# Substitutions in a minibinder against ribosomal protein bL21

The target is the large ribosomal subunit protein bL21 from Pseudarthrobacter chlorophenolicus.

Target sequence: MVYAIVRAGGRQEKVSVGDFVTLNRVAGGAGSTIELPALLLVDGDKITTAAADLAKVTVTAEILQDLRGPKIVIQKFKNKTGYKKRQGHRQELTKVKITGIK

Starting binder: DRELERLIRRIARAYLREIGDPSEPTLDSYDAVKAGVVAFFYLSDGSKLVMAIDAKVHPNYLPVRILHENLPEPADIRAYLDKDGRPTLIFLN

Every structure and outcome here is a computed prediction, and none has been measured.

## 1. Position 37

The first variant puts methionine in place of the binder's Val37, on strand 2, and is predicted to destabilize the complex. Both side chains only graze target Ile47, so the extra length buys nothing. Nearby, binder Asp31 loses its packing against target Tyr3, as does binder Ala35 against target Lys46, which may account for the cost. The starting design stays.

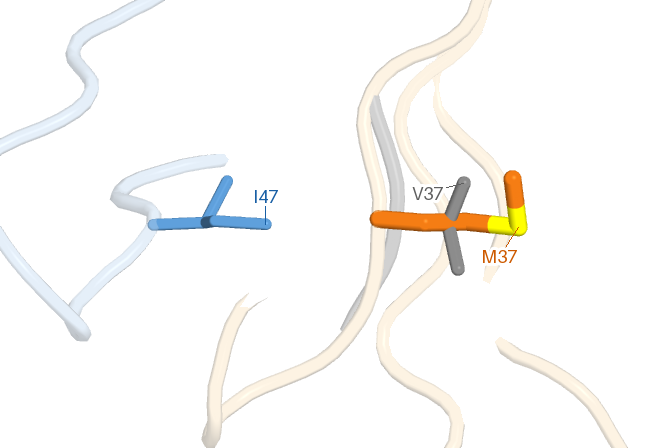
Methionine in place of Val37 near target Ile47, with the old side chain gray, the new one orange and the target blue. Throughout, dashed lines are the polar contacts of just the one model drawn; the text counts only contacts that most of the models share.

## 2. Position 67

Tyrosine in place of Leu67, on the binder's strand 4, is expected to hurt badly. The leucine rests against target Ile5 and Leu39 while its backbone hydrogen-bonds to target Gln12. Tyrosine reaches the same hydrophobic patch and bonds to the backbone of target Leu39, but the binder shifts, the Gln12 bond goes, and binder Val38 and Ala52 leave target Leu40. The ring is probably too bulky to fit without moving its neighbors, and Leu67 is retained.

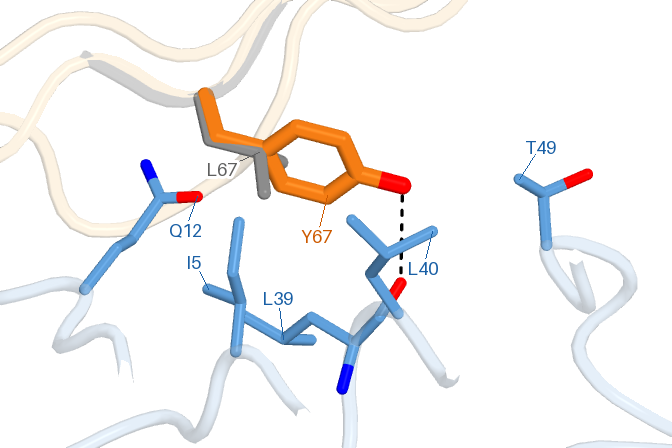
Tyrosine in place of Leu67, with the old binder overlaid on the new pose, beside target Ile5, Gln12, Leu39 and Leu40.

## 3. Positions 48, 68, 69 and 72

Here the binder gets asparagine in place of Lys48, threonine in place of His68, histidine in place of Glu69 and glutamine in place of Pro72. Together they are predicted to destabilize the complex, and none is kept.

Binder Glu69 lies along target Arg11 and Gln12, whereas histidine sits against target Gly10. Removing an acid beside an arginine is a plausible cost. However, binder Asn48 gains hydrogen bonds to target Gln12, and binder Thr68 bonds to target Arg7, so the contacts give no clear explanation.

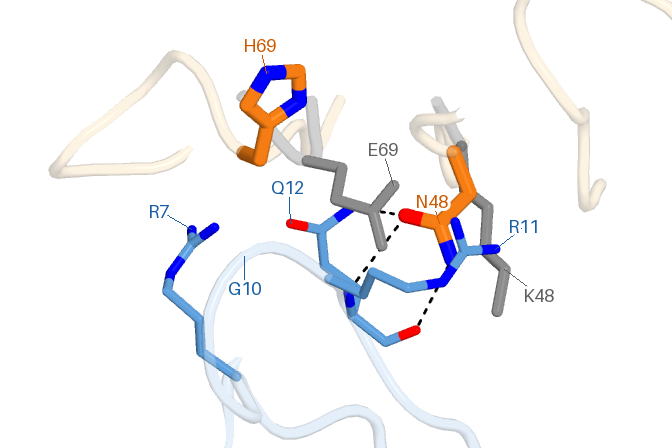
Histidine in place of Glu69 and asparagine in place of Lys48, with target Arg7, Gly10, Arg11 and Gln12.

## 4. Positions 33 and 52

Lysine in place of Val33, with valine in place of Ala52, is predicted to stabilize the complex, making this the best design so far. On binder strand 1, Val33 touches target Asp45 and Ile47. The longer lysine runs along target Val42, Gly44 and Asp45 and hydrogen-bonds to the Gly44 backbone. On strand 3, binder Val52 meets target Leu40 as alanine does, but offers more hydrophobic surface. Either substitution could be responsible, and both carry forward.

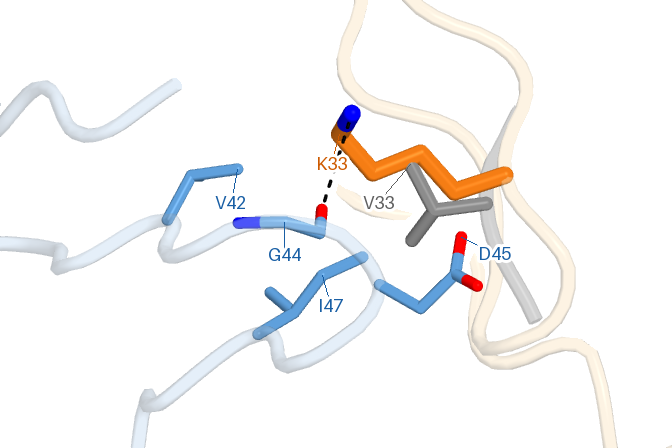
Lysine in place of Val33 beside target Val42, Gly44, Asp45 and Ile47.

## 5. Position 65

Phenylalanine in place of Arg65, on binder strand 4, is expected to help and joins the best design so far. Arginine leans on target Thr49 and hydrogen-bonds to its backbone, while phenylalanine keeps only the packing. A rigid, nonpolar ring may cover this spot more cheaply than a flexible, charged chain that must shed water.

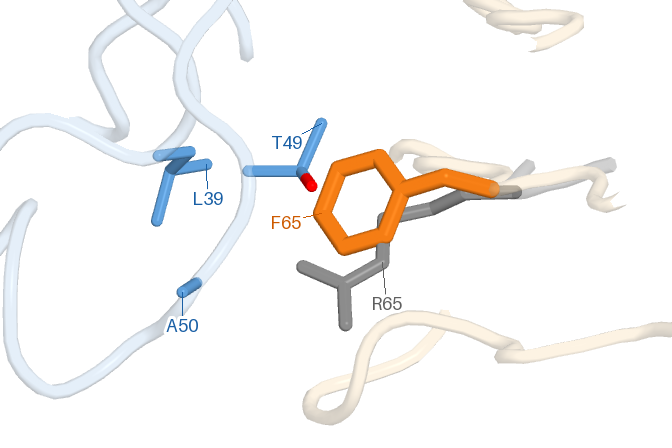
Phenylalanine in place of Arg65 near target Leu39, Thr49 and Ala50.

## 6. Positions 33, 40, 48 and 71

This variant combines arginine in place of Lys33, tyrosine in place of Phe40, and glutamine in place of both Lys48 and Leu71. A large destabilization is predicted, so the set is dropped.

Binder Gln48 loses the lysine's salt bridge to target Glu13 and its bond to the target Gln12 backbone. Binder residue 71 no longer bonds to target Arg7, and binder Arg33 covers less of the target's Gly44–Asp45 loop. A new hydrogen bond from binder Tyr40 to target Tyr3 apparently cannot compensate, though no single culprit is isolated.

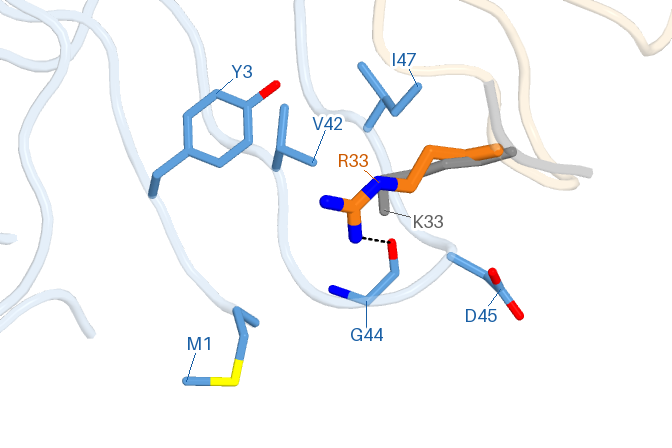
Arginine in place of Lys33, with target Tyr3, Val42, Gly44, Asp45 and Ile47.

## 7. Position 33

Restoring valine in place of Lys33 leaves predicted stability about the same. The bond to target Gly44 disappears, but valine returns to target Ile47, and binder Ala35 regains a backbone-to-backbone bond with target Asp45. The two arrangements seem interchangeable, which suggests that binder Val52 supplies much of the gain in variant 4. Lys33 stays.

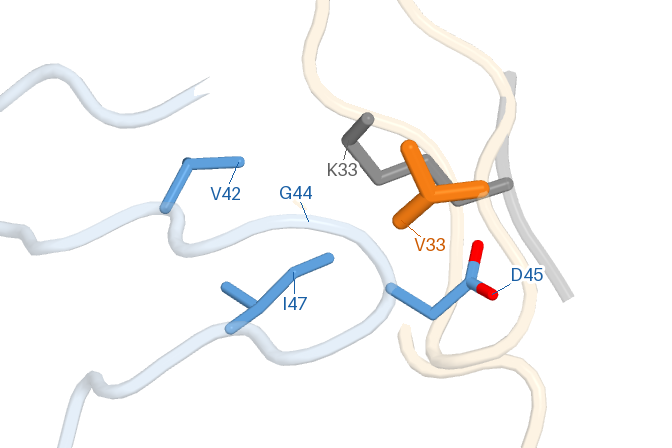
Valine in place of Lys33 beside target Val42, Gly44, Asp45 and Ile47.

## 8. Position 36

With valine in place of Gly36, on binder strand 2, little change in binding is expected. Glycine hardly reaches target Ile47, and valine settles against it. Meanwhile, binder Asp31 loses its hydrogen bond to target Tyr3, and binder Lys33 loses its bond to target Gly44. Gains and losses may cancel, and the glycine remains.

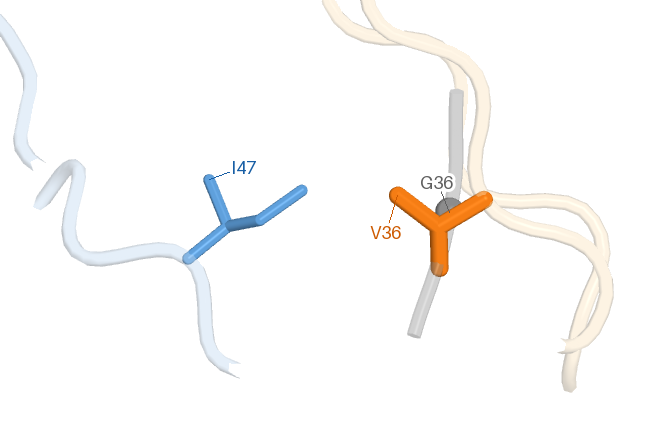
Valine in place of Gly36 next to target Ile47.

## 9. Positions 34, 38, 48 and 50

The substitutions are histidine in place of Lys34, tryptophan in place of Val38, asparagine in place of Lys48 and histidine in place of Val50. They are predicted to destabilize the complex severely and are discarded.

The binder moves, and its Trp38 lies against target Lys14, whereas the valine touches target Ile47. Binder His50 gains contact with target Ile5, Gln12 and Glu13, but binder residue 34 releases target Asp45, and binder residue 48 loses its salt bridge. Larger rings on the binder's strands may crowd the interface, though their effect cannot be separated from the lost polar contacts.

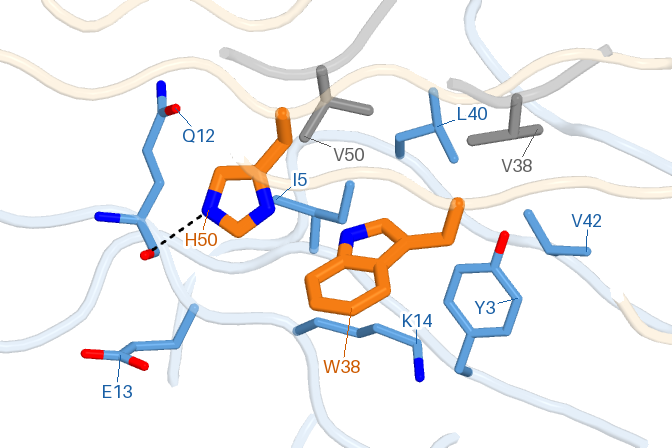
Histidine in place of Val50 and tryptophan in place of Val38, among target Ile5, Gln12, Glu13, Lys14 and Leu40.

## 10. Positions 33 and 35

Valine in place of Lys33, now with serine in place of Ala35, is expected neither to help nor to hurt. Valine again trades target Val42 and Gly44 for Ile47. In the adjoining binder loop, serine gives up alanine's packing and hydrogen-bonds to the backbone of target Asp45. Since valine alone is also neutral, serine seems to add little. Neither is adopted here.

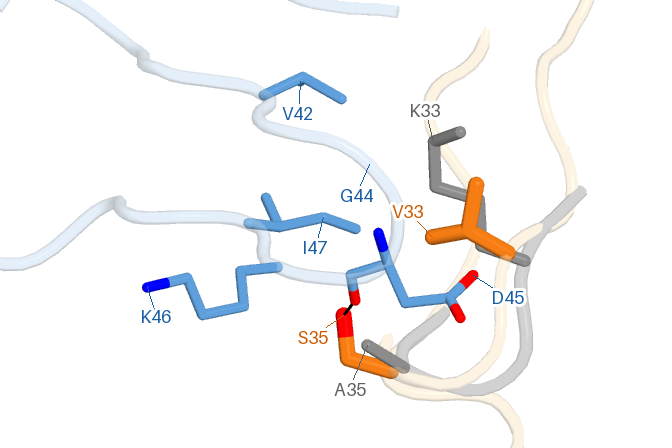
Valine in place of Lys33 and serine in place of Ala35, with target Val42, Gly44, Asp45, Lys46 and Ile47.

## 11. Positions 19, 35, 54 and 71

Next come valine in place of Ile19, serine in place of Ala35, phenylalanine in place of Asp54 and arginine in place of Leu71. The combination is predicted to stabilize the complex slightly and becomes the best design so far.

Binder Asp54, on strand 3, has no lasting contact, while phenylalanine covers target Ile47 and Thr49. That added nonpolar packing is the likeliest contributor, although it is not tested alone. Binder residue 19, in a helix, makes no consistent contact in either form. Binder Ser35 bonds to target Asp45, and binder Arg71 preserves the backbone bond to target Arg7.

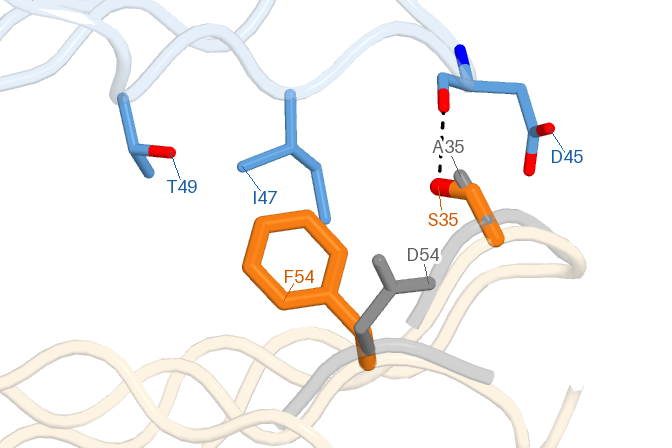
Serine in place of Ala35 and phenylalanine in place of Asp54, with target Asp45, Ile47 and Thr49.

## 12. Positions 35 and 68

Alanine in place of Ser35 and aspartate in place of His68 make essentially no predicted difference. Alanine keeps a backbone bond to target Asp45 and picks up target Ile47. Binder Asp68 bonds to target Arg7, which histidine only brushes, but it uses its backbone and forms no salt bridge. That may be why the new charge brings no evident benefit. The best design so far is unchanged.

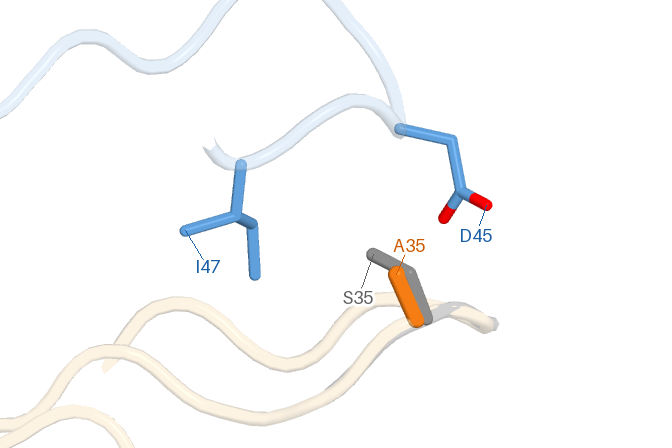
Alanine in place of Ser35 beside target Asp45 and Ile47.

## 13. Positions 33, 35, 65 and 69

This variant has asparagine in place of Lys33, glutamate in place of Ser35, arginine in place of Phe65 and aspartate in place of Glu69. It is expected to hurt greatly and is set aside.

Binder Asp69 still bonds to target Gln12 but loses the salt bridge to target Arg11 and the backbone bond to target Arg7, perhaps because it is a carbon shorter. Binder Asn33 keeps only target Asp45, and binder Glu35 moves from that acid toward target Lys46 and Ile47. Arg65 also reverses the favorable substitution of variant 5, so several costs probably add up.

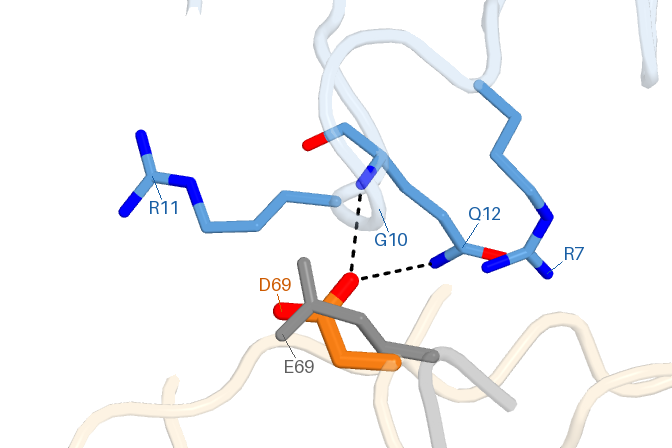
Aspartate in place of Glu69, with target Arg7, Gly10, Arg11 and Gln12.

## 14. Positions 35 and 71

With asparagine in place of Ser35 and aspartate in place of Arg71, predicted stability holds roughly level. Asparagine loses serine's bonds to target Asp45. Binder residue 71 keeps its bond to target Arg7 despite the charge reversal, presumably because that bond uses the main chain. Neither substitution carries forward.

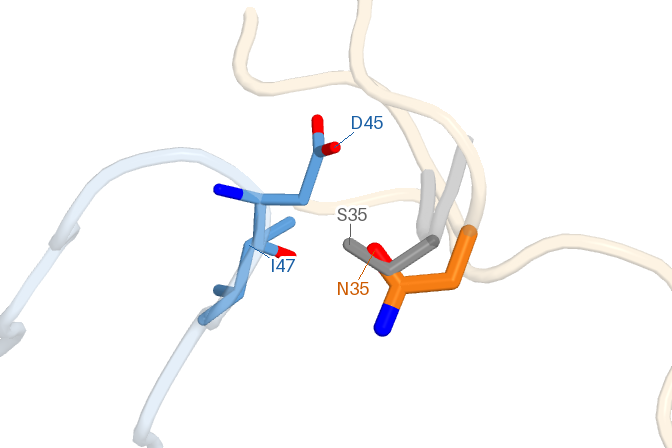
Asparagine in place of Ser35 near target Asp45 and Ile47.

## 15. Position 35

Tyrosine in place of Ser35 is expected to be about neutral. The ring exchanges serine's hydrogen bonds for packing against target Asp45 and Ile47, while binder Asp31 loses touch with target Tyr3. This loop position appears to have room for a large residue without profiting from it, and serine stays.

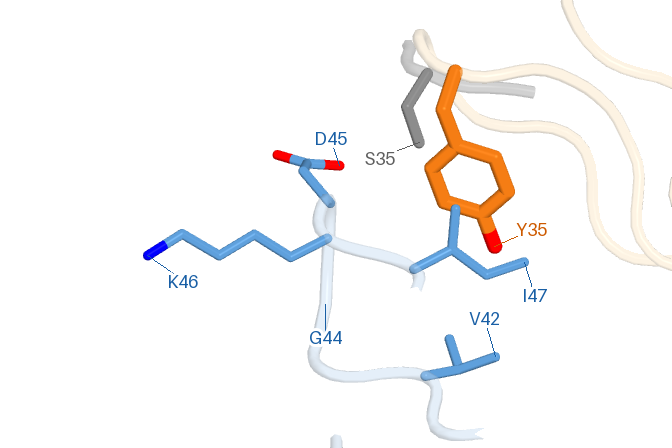
Tyrosine in place of Ser35, with target Val42, Gly44, Asp45, Lys46 and Ile47.

## What the target wants from a binder

The overall best is variant 11, predicted to form a far more stable complex than the starting binder. It carries Val19, Lys33, Ser35, Val52, Phe54, Phe65 and Arg71, and its interface is modelled with confidence.

Final binder: DRELERLIRRIARAYLREVGDPSEPTLDSYDAKKSGVVAFFYLSDGSKLVMVIFAKVHPNYLPVFILHENRPEPADIRAYLDKDGRPTLIFLN

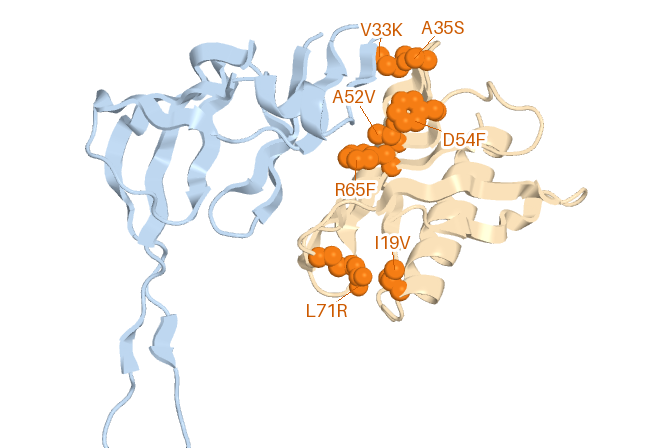
The final complex, with the target pale blue, the binder pale orange and side chains that differ from the start as orange spheres.

The predictions favor a nonpolar sheet face over target Ile5, Leu39, Leu40, Ile47 and Thr49. That means aliphatic side chains at binder positions 38, 52 and 67, with phenylalanine at 65 and probably 54. Binder Asp31 and Phe40 extend the interface to target Tyr3, though neither is varied alone.

Along target Arg11, Gln12 and Glu13, they favor long, complementary charged residues, namely binder Glu69 and Lys48. Every variant replacing either is predicted to bind worse, although always with other substitutions present. Binder position 33 accepts lysine or valine, 35 tolerates varied side chains, and 71 seems to work mainly through its backbone.

The predictions argue against tyrosine at binder position 67 and methionine at 37. Less certainly, they also disfavor bulky rings at 38 and 50, and shortening or neutralizing the side chains at 48 and 69.